Design review of a nanobody against a DUF2218 domain-containing protein

The starting design was a 124-residue nanobody (VHH), modelled with its CDR2 and CDR3 loops against a DUF2218 domain-containing protein from Alteromonadaceae. All structures and outcomes here were computed, and none was confirmed by experiment.

Target sequence: MSIIEQVASQKQADFIADLQVSGFNPSKMINRLCKHFSHKINAVWNENQGFIEFEMGFCQLDAQGELLVFQCGAKTESELTEITDCMDSHFIRFAKQADESVRPLLMWRVTHTKEGNQND

Starting nanobody, numbered sequentially rather than by an antibody scheme: QVQLVESGGGLVQAGDSLTLSCAASGRTFSELNVGWFRQHPGKEREFVASIVKFVGTTYYADSVKGRFTISRDDVKNMVYLQMNSLKPEDTAVYYCAAADDGQNLDNAEYYDYWGQGTQVTVSS

The predicted pose of the binder on its target:
């Protein structure tokens, strides 16, 4: 089990946001994003995986061939939105720095993991 | 700019426990990723355990998981390695190391600061 998988297995979330993007080097983007956040929060990564530990949740990154996969998680939907907004702005900025012609369309898919059929 | 000093090594029997300590001067451990590595005779340094900066999430090599625990005391600026159920195969020089960022923390080449090491010998 990799270090990133060990760290990720220790985190839980009630709301998950998934994103998949292509058109750039996933390993270089993982390095740029994780190194940027590592100044003030936990970020651990290698060539193929990354994990960013925000106070209100997390963002996991995975290189799957030429695809970069994001999975963010938080306890509440509003906290999840803060994380995805943060990742959106940084990803777009770093993608444009690598290739000015890139116009990424970031469409997060949000899932509530433990909603169930319970009445409140 | 960071000096690391290990202590607590020694000779013990198989099945015993031992606590290694790492003290830092110049920087606080809460702002560093800290790892323990060990070097068996004639081998390269191998990863043992690490604790990441800030919240202190931990991770371990498979060979020590469940037996060893890394921890950090932010007040004393110390990192510890609690080693339980020691085996003769754990005999090595143990090193404390620190890194500014979290890249490849299971690889010794990515650690910037190193202590001199402390010998742990486990006899059967």
């Amino acid at each position: 089990m990799s270090i990133i998988e060990q760290v990720a297995s220790q985190k839980q979330a009630d709301f998950i946001a998934d994103l998949q993007v292509s058109g750039f080097n996933p390993s270089k983007m993982i390095n740029r994003l994780c190194k940027h956040f590592s100044h003030k929060i936990n970020a651990v990564w290698n060539e193929n995986q990354g994990f960013i530990e925000f106070e209100m949740g997390f963002c996991q990154l995975d290189a799957q061939g030429e695809l970069l996969v994001f999975q963010c998680g938080a306890k509440t939907e509003s906290e999840l939105t803060e994380i995805t907004d943060c990742m959106d702005s940084h990803f777009i900025r770093f993608a444009k720095q690598a290739d000015e012609s890139v116009r990424p369309l970031l469409m997060w898919r949000v899932t509530h993991t433990k909603e169930g059929n319970q009445n409140d | 700019q960071v000096q690391l000093v290990e202590s607590g090594g020694g000779l013990v029997q198989a099945g015993d426990s031992l606590t290694l300590s790492c003290a830092a001067s110049g920087r606080t451990f809460s702002e560093l990723n800290v790892g323990w590595f060990r070097q068996h005779p004639g081998k390269e340094r191998e990863f043992v355990a690490s604790i990441v900066k800030f919240v202190g999430t931990t991770y371990y090599a498979d060979s020590v998981k469940g037996r060893f625990t890394i921890s950090r005391d932010d007040v004393k600026n110390m990192v510890y390695l609690q080693m339980n159920s020691l085996k003769p195969e754990d005999t090595a020089v143990y090193y404390c190391a620190a890194a500014d960022d979290g890249q490849n923390l299971d690889n010794a080449e990515y650690y910037d600061y190193w202590g001199q090491g402390t010998q742990v010998t486990v006899s059967s």

In CDR2, Y59 lay against the target's helical I3, Q6 and V7, while T57 touched target V7 and hydrogen-bonded to E53. Binder V52, K53 and F54 met the target stretch from S38 to V44. In CDR3, G102 and N104 paired their backbones with that of target strand residue W45, D101 formed a salt bridge with target K35, and D106 rested on target I3. Each mutant was built on the incumbent, the best design at the time, and compared with it.

1. F54K+Y59L+D106G ranked lower than the starting design, which remained the incumbent. The swaps removed an aromatic ring from target K40 and I41, another from the I3 helix, and an aspartate from I3. The mutant could not be placed reliably. Lost packing and a new positive charge near target K40 were plausible causes, but could not be separated.

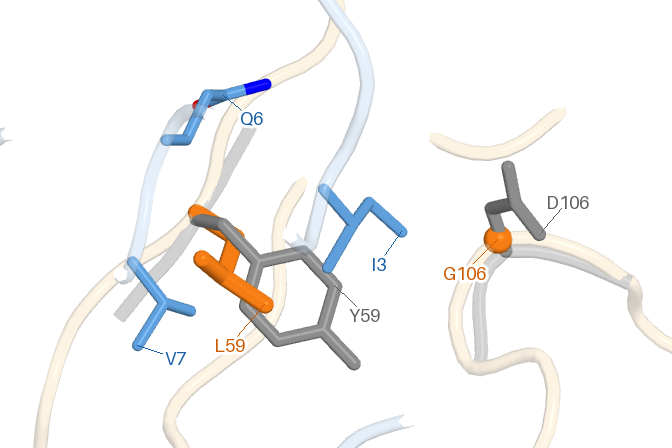
Y59L and D106G near target I3, Q6 and V7, with old side chains gray, new ones orange and target residues blue. Only one of the repeated predictions is pictured each time, with dashes for its possible hydrogen bonds; the text counts only contacts that most of the models share.

2. With K53I+N104S+L105I, predicted affinity fell sharply. Binder K53 had donated a hydrogen bond to the backbone of target S38, which an isoleucine side chain cannot do. N104 had leaned on target N46, whereas L105 only grazed target I3 and V44. No dependable binding geometry emerged to show which change mattered.

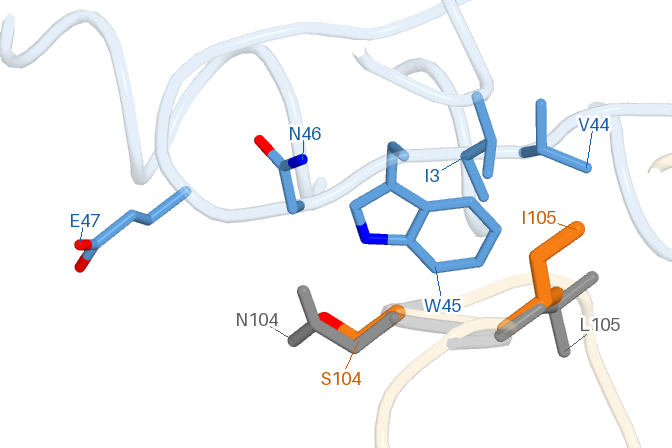
N104S and L105I beside target I3, V44, W45 and N46.

3. F54D+G56R+L105V was strongly disfavored by the calculation. Aspartate replaced the ring lying on target K40 and I41, a bulky arginine replaced a glycine with no consistent contact, and the marginal L105 was shortened. The mutant's position on the target was uncertain. As in the first mutant, trading the ring at 54 for a charge may have contributed.

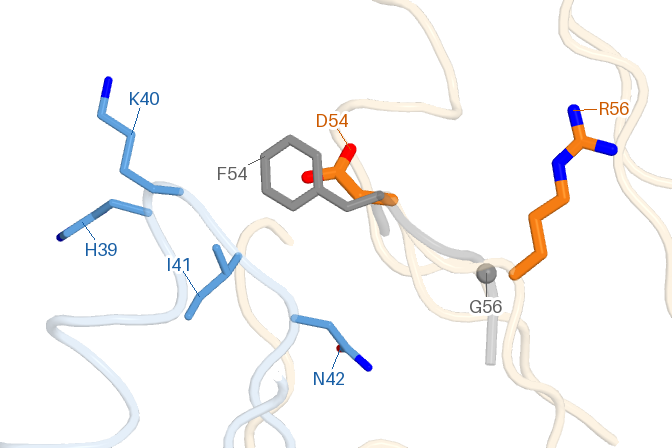
F54D and G56R with target H39, K40, I41 and N42.

4. Y59W left predicted affinity essentially unchanged and was not kept. The larger ring retained target I3 and Q6, exchanged V7 for S2, and hydrogen-bonded to the backbone of target M1. Meanwhile binder Y60 lost its backbone hydrogen bond to target Q6, and D106 came off target I3. The gains and losses may have cancelled.

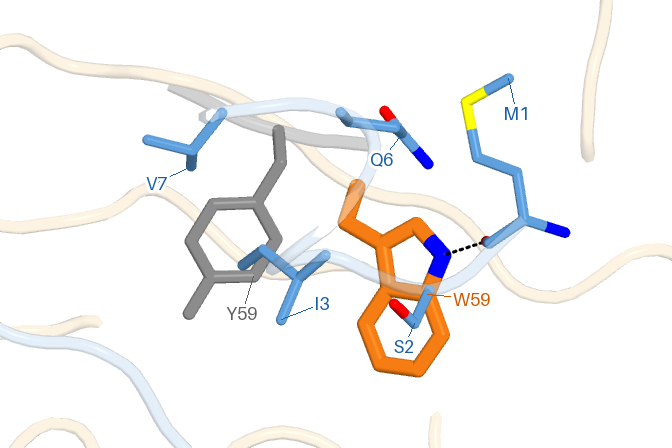
Y59W against target M1, S2, I3, Q6 and V7.

5. K53T+T57L+G102V was predicted to destabilize the complex severely. Threonine was probably too short to reach target S38 as K53 had, and leucine lacked the hydroxyl with which T57 had bonded to target E53. Valine added a branched side chain where binder G102 paired with target W45. Without a trustworthy model of the complex, all three remained suspects.

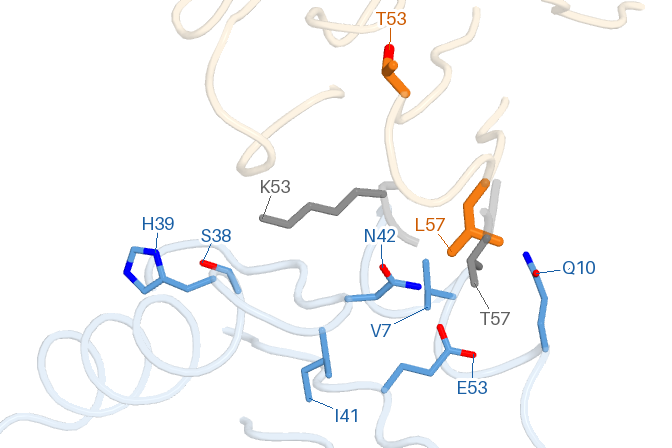
T57L and K53T among target V7, Q10, S38, H39 and E53.

6. G102D alone ranked far lower, leaving the starting design in place. Glycine had joined backbone to backbone with target W45, and the aspartate mutant found no convincing fit. Glycine permits close approach and unusual backbone angles, so the likely inference was that this pairing left little room for a side chain, although the added charge could also have hurt.

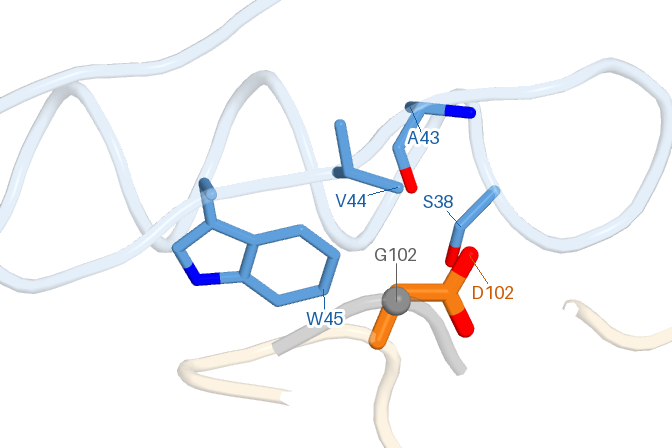
G102D next to target S38, A43, V44 and W45.

7. Y59P+D101E+N107R raised predicted affinity greatly and became the incumbent. R107 formed a salt bridge with target loop residue E47, where asparagine had had no regular partner. The longer E101 kept the bridge to target K35 but gave up packing on W45. P59 covered target I3 and Q6 without reaching V7. Framework F47 also settled onto target I3, perhaps admitted by the compact proline, while binder V52 lost target N42. The new charge pair was an attractive explanation, but the gain belonged to the three swaps together.

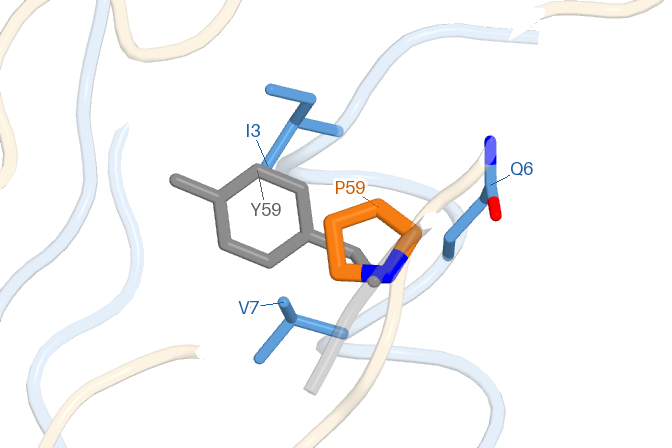
Y59P alongside target I3, Q6 and V7.

8. V52L was predicted to stabilize the complex and was carried forward. Leucine packed against target V44 as valine had, and binder F54 picked up contact with target I41. One extra carbon probably filled the space over this hydrophobic strand residue more fully and may have helped seat the nearby ring.

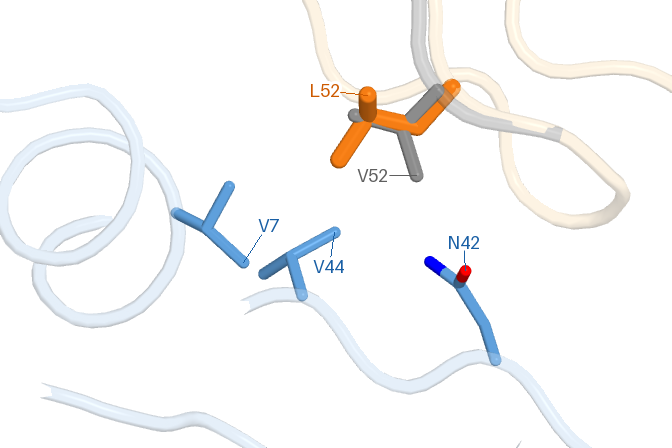
V52L with target V7, N42 and V44.

9. Predicted affinity fell with P59Y+E101N+R107N, and the incumbent stood. The salt bridges to target K35 and E47 both disappeared, with N101 resting on target W45 instead. Y59 spread over target S2, I3 and Q6, while binder F47 and D106 lost I3. New hydrogen bonds from binder T57 to target K11 and E53, and packing of F54 on target K40, apparently did not compensate.

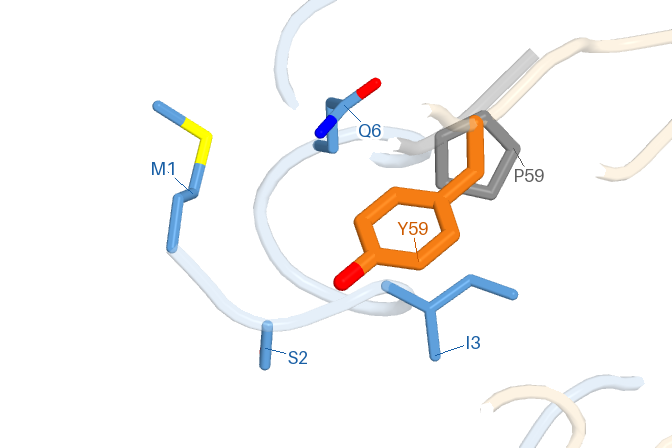
P59Y near target M1, S2, I3 and Q6.

10. Q103Y ranked level with the incumbent, so glutamine stayed. Glutamine had hydrogen-bonded to target N31 and packed against W45. Tyrosine kept W45 and added target N46 but lost the hydrogen bond, which suggested an even trade of polar contact for packing.

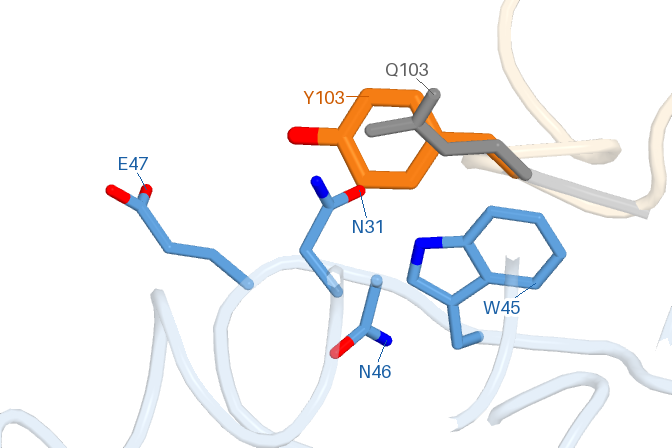
Q103Y beside target N31, W45, N46 and E47.

11. The calculation disfavored P59Y+D100E+E101D, and it was dropped. Position 100 made no lasting contact with either side chain. D101 still bridged to target K35 and regained W45, Y59 still covered target I3 and Q6, and binder T58 gained a backbone hydrogen bond to target Q10. However, binder F47 and D106 again left target I3. Both mutants that restored Y59 shared this loss, hinting that the bulky ring disturbed packing there, though neither isolated it.

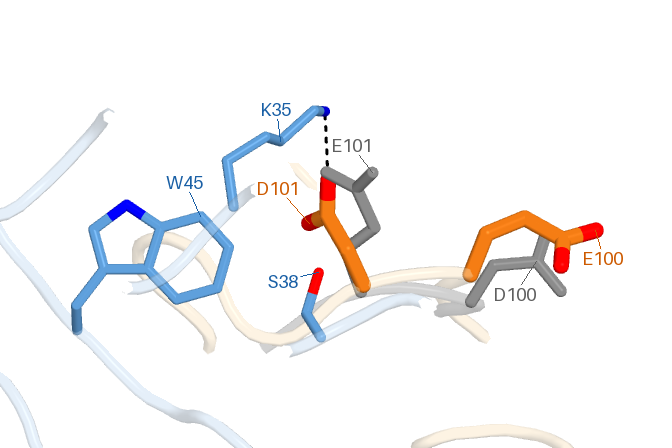
E101D and D100E with target K35, S38 and W45.

12. D106K caused a steep fall in predicted affinity. Aspartate had lain against target I3, and the lysine mutant could not be positioned with confidence. That modest contact did not explain so large an effect. Reversing the charge next to binder R107 might have upset the shape of CDR3.

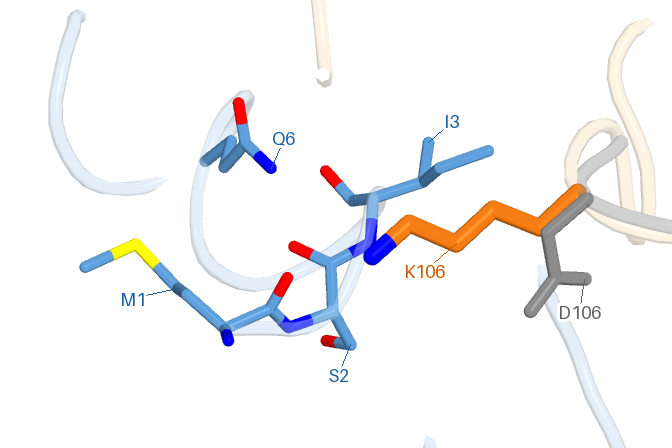
D106K, laid onto the earlier design's pose, near target M1, S2, I3 and Q6.

13. N104G ranked lower and was set aside. Glycine preserved the backbone hydrogen bond with target W45 but lost the asparagine's packing against target N46. The side chain therefore seemed useful in its own right, either through that contact or by limiting the loop's flexibility.

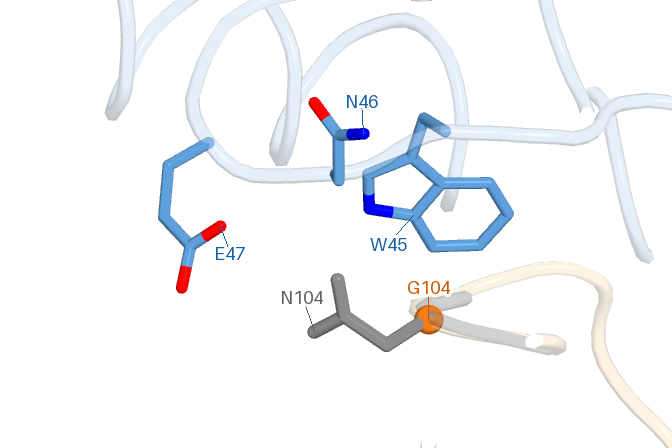
N104G by target W45, N46 and E47.

14. P59L was neither favored nor disfavored, and proline was retained. Leucine added target V7 to the I3 and Q6 contacts. Binder T57 gained hydrogen bonds to target K11 and E53, and the T58 backbone bonded to target Q10, all without net benefit. Proline's rigidity thus appeared dispensable, since another aliphatic side chain served about as well.

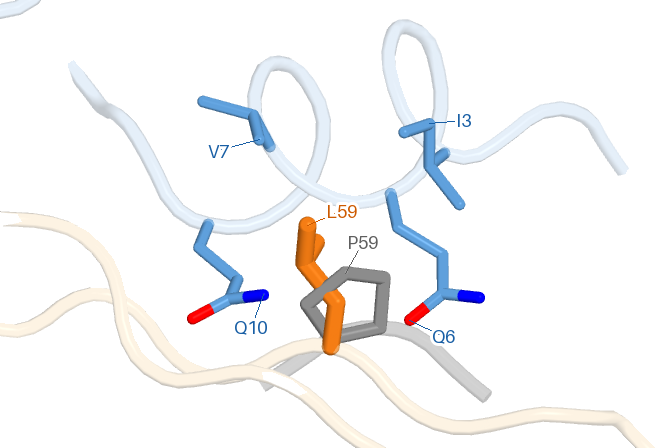
P59L against target I3, Q6, V7 and Q10.

15. Predicted affinity rose with N33Y+F54Y+T57N, which became the incumbent. In CDR1, N33 had only brushed target N42, whereas Y33 hydrogen-bonded to the backbones of target S38, I41 and A43 and to the S38 side chain. Y54 widened its packing from target I41 to include K40 and N42, and made hydrogen bonds to both. N57 stayed on target V7 while its amide bonded to the backbones of Q6, V7 and S9. Binder L52 also gained target V7 and N42, and K53 reached the backbone of target H39. Polar groups satisfying exposed target backbone probably drove the improvement, but no single swap could be credited.

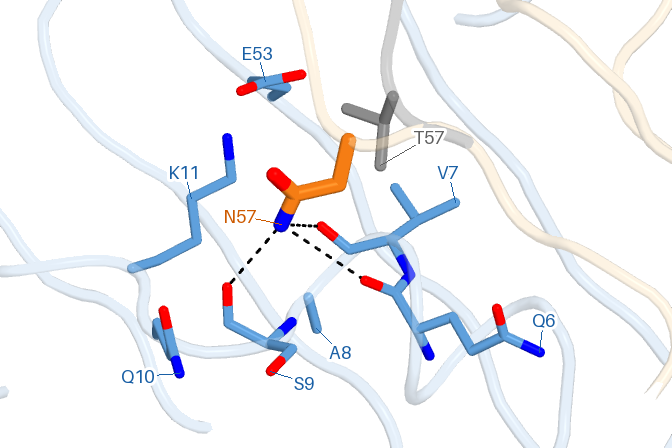
T57N amid target Q6, V7, S9, K11 and E53.

The best design overall was the fifteenth mutant, carrying N33Y+V52L+F54Y+T57N+Y59P+D101E+N107R. It ranked far higher than the start, and its interface was predicted with confidence.

Final sequence: QVQLVESGGGLVQAGDSLTLSCAASGRTFSELYVGWFRQHPGKEREFVASILKYVGNTPYADSVKGRFTISRDDVKNMVYLQMNSLKPEDTAVYYCAAADEGQNLDRAEYYDYWGQGTQVTVSS

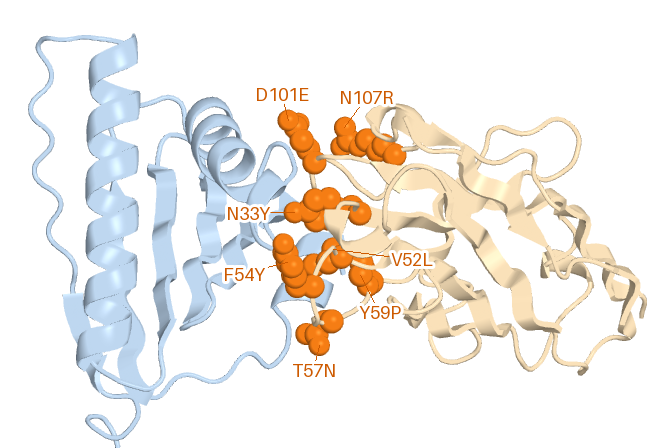
The whole final complex, with the target pale blue, the binder pale orange and side chains that differ from the start as orange spheres.

Against this target, the predictions favored a CDR3 paired with the backbone of target W45, with glycine at binder 102 and asparagine at 104, and with aspartate retained at 106. Single swaps supported each of these choices. They also favored an arrangement with complementary charges flanking that pairing, binder E101 for target K35 and R107 for target E47, although these were tested only in combinations.

Elsewhere, the calculation preferred leucine to valine at binder 52, over target V44. Proline or leucine at 59 suited the target's I3 helix, with framework F47 alongside. Tyrosines at 33 and 54 and asparagine at 57 were favored as a group, joining K53 in hydrogen bonding to target backbone.

The predictions argued most directly against aspartate at binder 102, lysine at 106 and glycine at 104. Charged residues at 54 and replacements of K53 appeared only in disfavored combinations, so they were suspect on weaker evidence. Tryptophan at 59 and tyrosine at 103 made new contacts but brought no gain in predicted affinity.